The target was a cold-shock domain (CSD) protein from Rubrivirga, possibly just one domain of it: MIKGTITQFDARRGTGFVRHHRGDHGIPFSLRHAADHDLAHGDAVEFTVRGGKAGVAAHGVRRVRATS

The starting binder was an antibody Fv, with heavy (HC) and light (LC) chains each numbered sequentially: VH: EVQLQQSGPELVKPGASVKMSCKASGYTFTDHWMHWVKQKPGQGLEWIGYIEPKNGNTKYNEKFKGKATLTSDKSSSTAYMELSSLTSEDSAVYYCARLGLDNYWGQGTLVTVSA VL: DIVMTQSPATLSVTPGDRVSLSCRASQSVEQGLHWYRQKSHESPRLLIKYTPILDSGIPSRFSGSGSGSDFTLSINSVEPEDVGVYYCQNTDQLPYTFGSGTKLEIK

The site comprised the target's N-terminus, its His20–His25 stretch and the strand around Val49. Residues labelled HC or LC are the binder's; all others are the target's. All structures and effects were computed, and none was measured experimentally.

The first candidate had histidine in place of HC Trp33, which lay against Arg22, Gly23 and Asp24, and serine in place of LC Thr91, which grazed His20. Predicted affinity held level, and neither was kept. HC His33 touched only Asp24, while LC Ser91 made a backbone hydrogen bond with His20, so loss and gain may have cancelled.

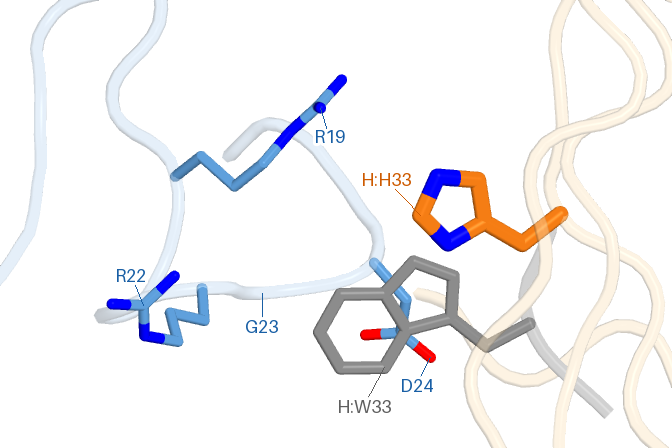
Histidine in place of HC Trp33 near Arg22, Gly23 and Asp24, with the old side chain gray, the new one orange and target residues blue. Only one of the repeated predictions is pictured each time, with dashes for its possible hydrogen bonds; some don't hold up in repeat predictions, and the text doesn't count them.

Next came tyrosine in place of LC Leu94, which rested on Arg22. The predicted effect was positive, making this the best design so far. The ring stayed on Arg22, plausibly offering arginine a flatter surface, while LC Tyr50 gained contact with His20 and LC Asp92 a backbone hydrogen bond with His21.

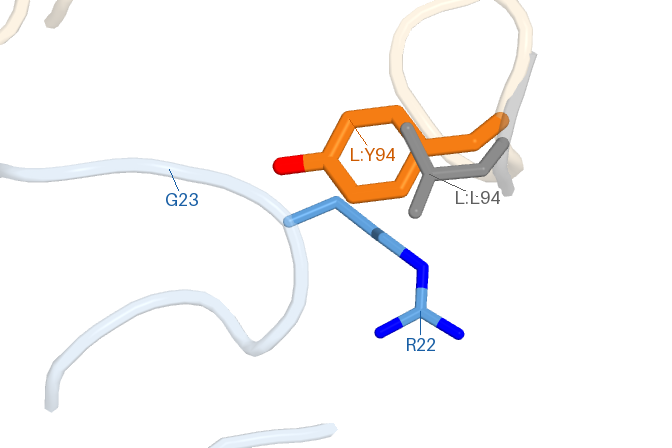
Tyrosine in place of LC Leu94, beside Arg22 and Gly23.

Valine in place of HC Leu99, which brushed Asp24, was paired with arginine in place of LC Tyr50, which lay against Ile2, His20 and Val49 and hydrogen-bonded to His25. Predicted affinity fell sharply, and the pair was dropped. No reliable binding arrangement emerged. Putting a charge on that largely nonpolar patch was the likelier cause, though the valine was not tested separately.

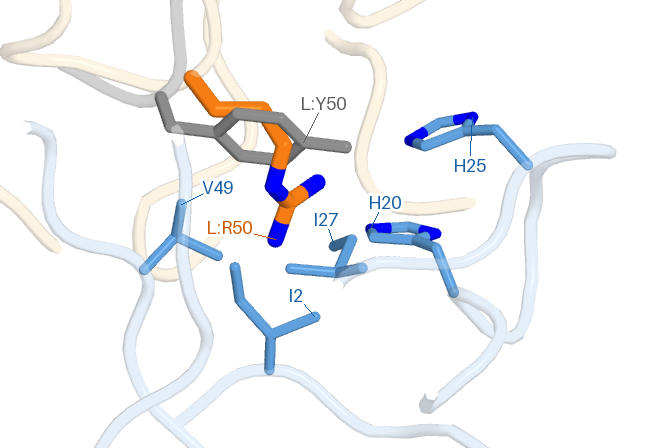
Arginine in place of LC Tyr50, overlaid on the earlier design's pose near Ile2, His25 and Val49.

Another candidate carried glutamate in place of LC Asp92, whose link to His21 was a backbone hydrogen bond. It was superior by the score and was retained. Glutamate kept that bond, packed against His21 and added hydrogen bonds to His20 and His21, perhaps because its extra methylene gave it better reach in this setting.

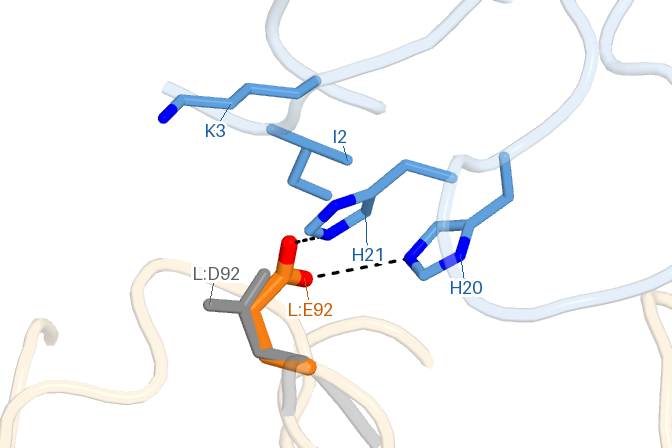
Glutamate in place of LC Asp92, near His20 and His21.

To this were added asparagine in place of LC Gly32 and glutamate in place of LC Gln93, where the old residues only skimmed Ile2 and Arg22, respectively. Predicted affinity rose, and both went forward. LC Asn32 hydrogen-bonded to His20, and LC Glu93 formed a salt bridge with Arg22, although LC Glu92 lost its newly added histidine bonds. Charge pairing was a plausible contributor, but this candidate could not apportion the gain.

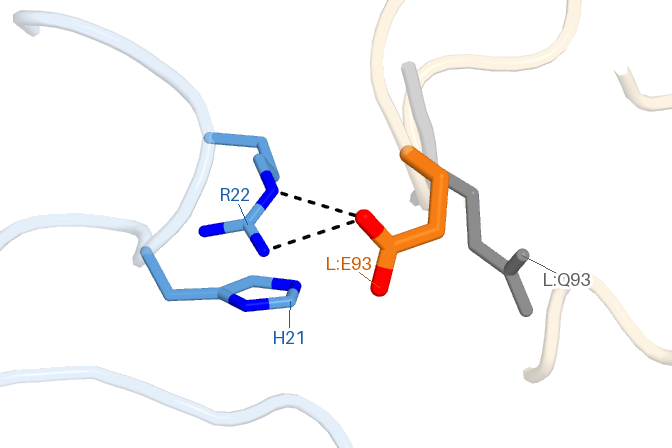
Glutamate in place of LC Gln93, near His21 and Arg22.

Phenylalanine in place of HC Trp33 then came with histidine in place of LC Tyr94. The tryptophan had covered Gly23 and Asp24, with a backbone hydrogen bond to the latter; the tyrosine had lain on Arg22 and bonded to its backbone. The predicted effect was positive, giving a new best design so far. LC His94 preserved both Arg22 interactions, while HC Phe33 touched only Asp24. HC His35 now packed against Asp24 and hydrogen-bonded to it, possibly given room by the smaller ring. LC Tyr50 traded His20 for Ile27, and LC Asn32 lost its His20 bond.

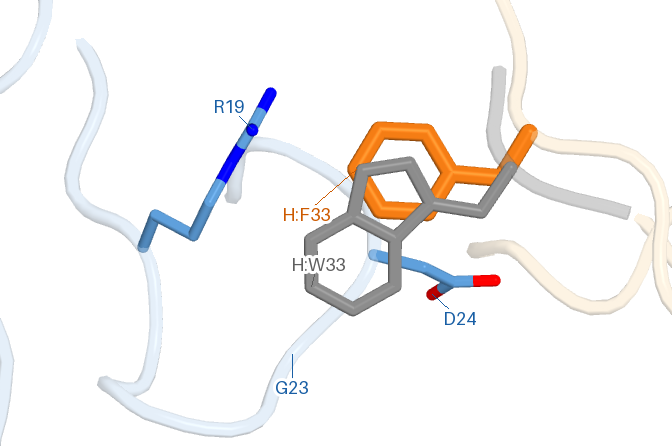
Phenylalanine in place of HC Trp33, near Gly23 and Asp24.

The following candidate had lysine in place of HC Gly100, marginally touching Asp24 and His25, and threonine in place of LC Asn32, marginally touching Ile2 and His20. It was inferior by the score and was set aside. The lysine packed against His25, the threonine remained peripheral, and LC Glu93 gained a hydrogen bond to His21. These contacts did not explain the decline.

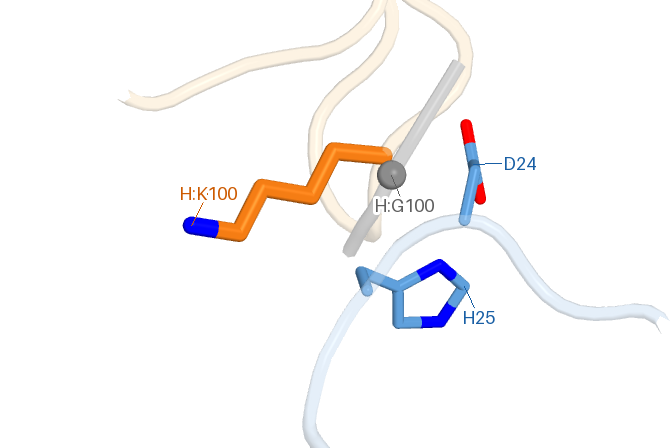
Lysine in place of HC Gly100, near Asp24 and His25.

Isoleucine was then tried in place of LC Glu93, the salt-bridge partner of Arg22. The predicted effect was strongly negative, so glutamate stayed. Isoleucine hardly reached Arg22, and a new backbone hydrogen bond between LC Glu92 and that arginine did not compensate. This lone substitution suggested that the charge pair mattered considerably.

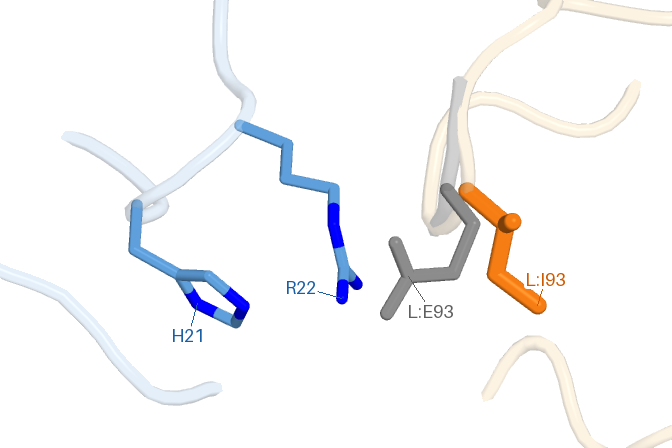
Isoleucine in place of LC Glu93, near His21 and Arg22.

Serine in place of HC Asp31, which had no consistent target contact, accompanied aspartate in place of LC Glu92, by now hydrogen-bonded to His20 again. Predicted affinity was essentially unchanged, and neither was adopted. The serine stayed off the target, and the shorter acid still bonded to His20.

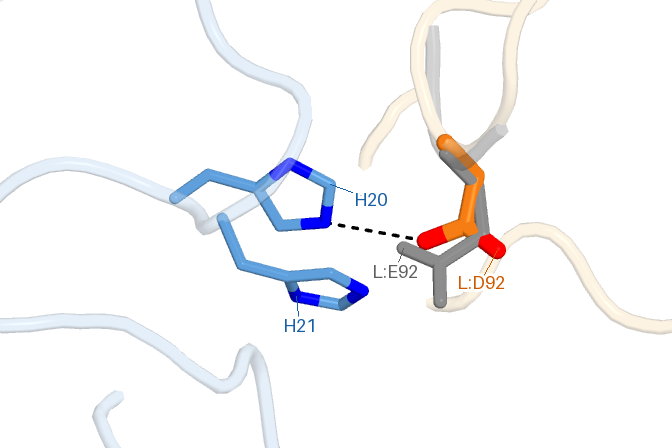
Aspartate in place of LC Glu92, near His20 and His21.

Aspartate in place of LC Glu92, the His20 partner, was also combined with proline in place of LC Leu54, which lay outside the interface. The predicted effect was neutral, leaving the best design so far intact. Proline made no lasting contact and the His20 bond survived, so the target probably saw much the same surface.

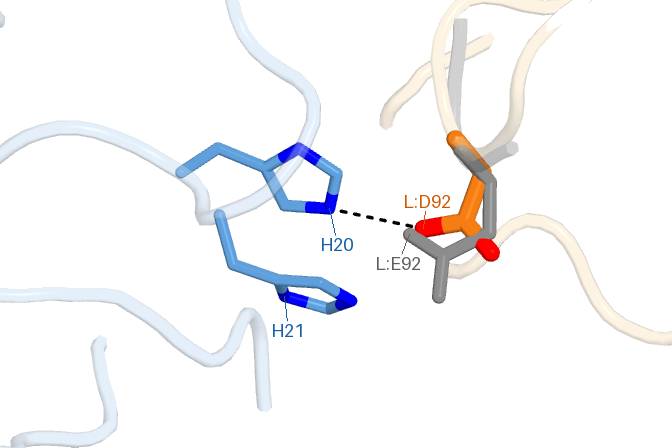
Aspartate in place of LC Glu92, beside His20 and His21.

One candidate had tyrosine in place of LC Gln31, which nestled against Ile2 and Val49 and hydrogen-bonded to the Val49 backbone. Predicted affinity fell steeply, and glutamine was retained. The complex could not be modelled with confidence. A rigid ring probably could not reproduce the slender amide's fit against the strand.

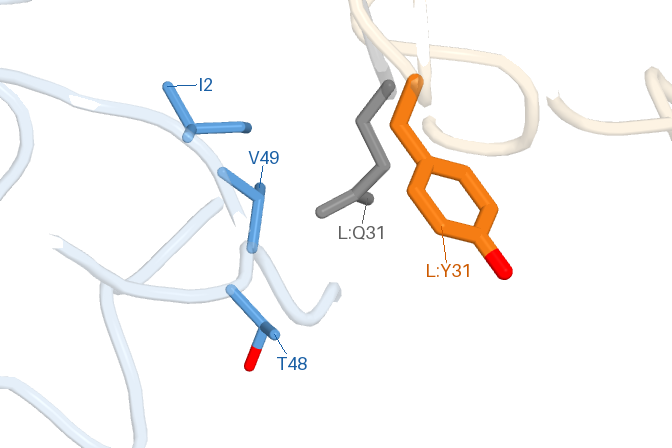
Tyrosine in place of LC Gln31, near Ile2, Thr48 and Val49.

Isoleucine in place of LC Thr51, which did not engage the target, came with aspartate in place of LC Glu92, bonded to His20. The candidate was comparable by the score and went no further. Isoleucine made no steady contact, and aspartate only brushed His20 and Arg22. New packing of LC Glu30 on Met1 and LC Tyr50 on His25 may have offset the missing bond.

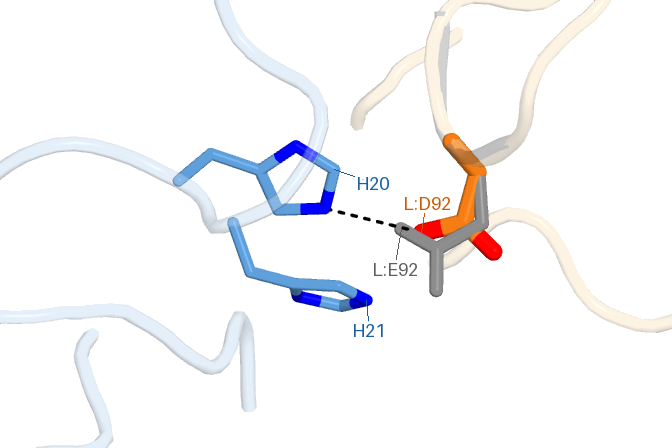
Aspartate in place of LC Glu92, with His20 and His21 shown.

Histidine in place of LC Asn32, at the fringe of Ile2 and His20, was joined by lysine in place of LC Ile53, which sat against Val49, Arg50 and Gly51. This proved far inferior by the score and was discarded. No dependable pose was found. Lysine may have spoiled nonpolar packing while bringing positive charge near Arg50, but crowding by the histidine could also have contributed.

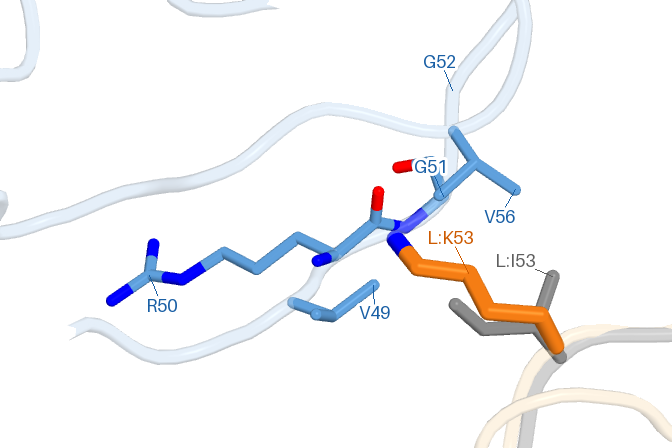
Lysine in place of LC Ile53, overlaid on the earlier design's pose near Val49, Arg50 and Gly51.

Serine in place of LC Pro52 and proline in place of LC Leu54 altered positions that were clear of the target. Predicted affinity hardly moved, and neither was carried forward. Both remained out of contact, which probably explained the tolerance, although LC Glu30 gained packing on Met1 and LC Gln31 on Thr48.

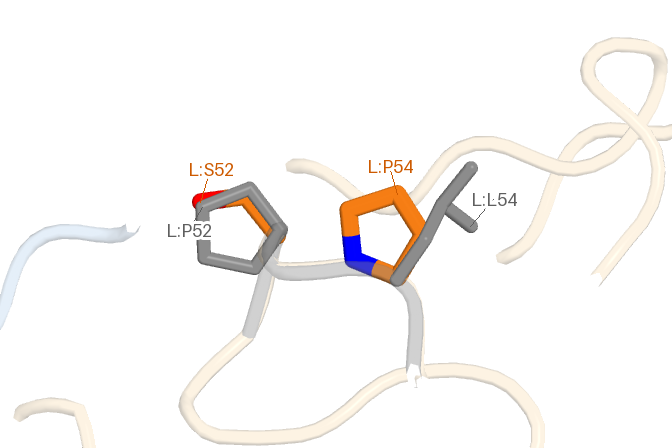
Serine in place of LC Pro52 and proline in place of LC Leu54, with no target residue close enough to draw.

Aspartate in place of LC Glu92, hydrogen-bonded to His20, was also tested alone. The predicted effect was negligible, and glutamate remained. Aspartate made the same bond, suggesting that the extra length no longer mattered once the surrounding residues had changed.

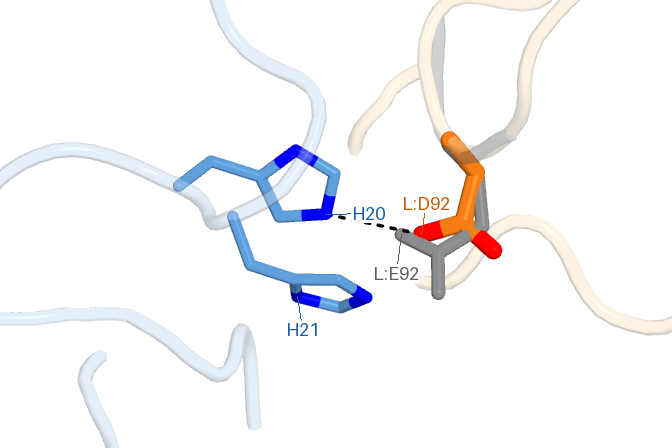
Aspartate in place of LC Glu92, next to His20 and His21.

A further candidate had phenylalanine in place of LC Glu30, which hydrogen-bonded to the Met1 backbone, and valine in place of LC Gln31, which touched Ile2 and bonded to the Val49 backbone. Predicted affinity fell markedly, and both were rejected. Phenylalanine lay against Ile2, but valine lost steady contact. Neither side chain can hydrogen-bond, so the loss of those anchors was the likely cause, in unknown shares.

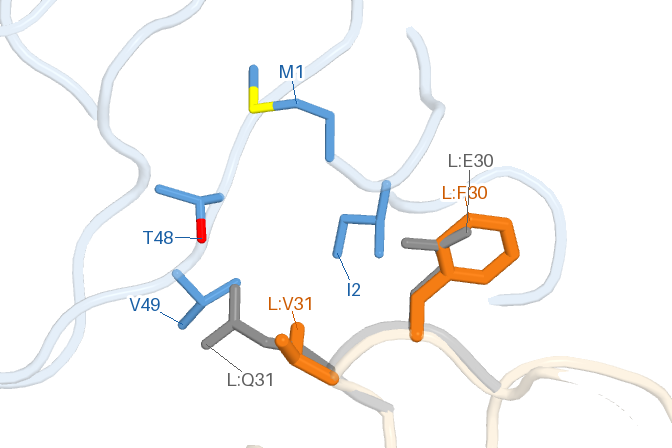
Phenylalanine in place of LC Glu30 and valine in place of LC Gln31, near Met1, Ile2 and Val49.

The best design overall carried HC Phe33 with LC Asn32, Glu92, Glu93 and His94. It was far superior to the start by the score, and its interface was confidently modelled: VH: EVQLQQSGPELVKPGASVKMSCKASGYTFTDHFMHWVKQKPGQGLEWIGYIEPKNGNTKYNEKFKGKATLTSDKSSSTAYMELSSLTSEDSAVYYCARLGLDNYWGQGTLVTVSA VL: DIVMTQSPATLSVTPGDRVSLSCRASQSVEQNLHWYRQKSHESPRLLIKYTPILDSGIPSRFSGSGSGSDFTLSINSVEPEDVGVYYCQNTEEHPYTFGSGTKLEIK

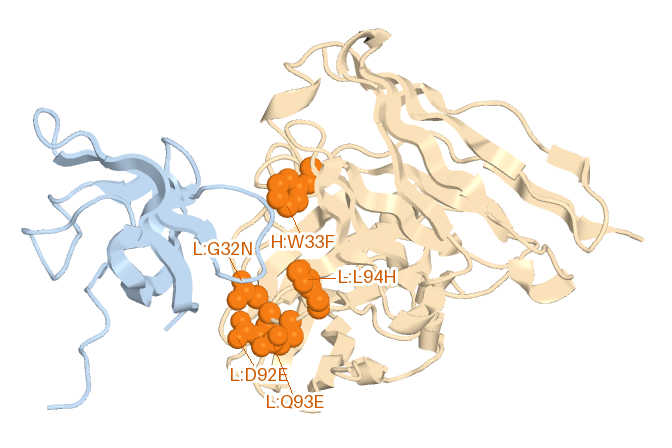
The final complex, with the target pale blue, the binder pale orange and side chains differing from the start as orange spheres.

The predictions favored a polar grip on the His20–His25 stretch. That meant glutamate at LC 93 for Arg22, a hydrogen-bonding ring at LC 94 beside it, and either acid at LC 92 for His20, with LC Tyr96 bonding to the Arg22 backbone. Asp24 was met by HC Phe33 and His35, and His25 by HC Leu101 and LC Tyr50.

Around Ile2 and Val49, they favored keeping the packing of LC Tyr50 and Ile53 and the hydrogen bonds from LC Glu30 and Gln31 to the target's backbone. They argued against a nonpolar residue at LC 93, bulky or nonpolar replacements at LC 31 and, less certainly because those substitutions came in pairs, positive charges at LC 50, LC 53 or HC 100. The substitutions at HC 31 and LC 51, 52 and 54, away from the target, offered no predicted gain.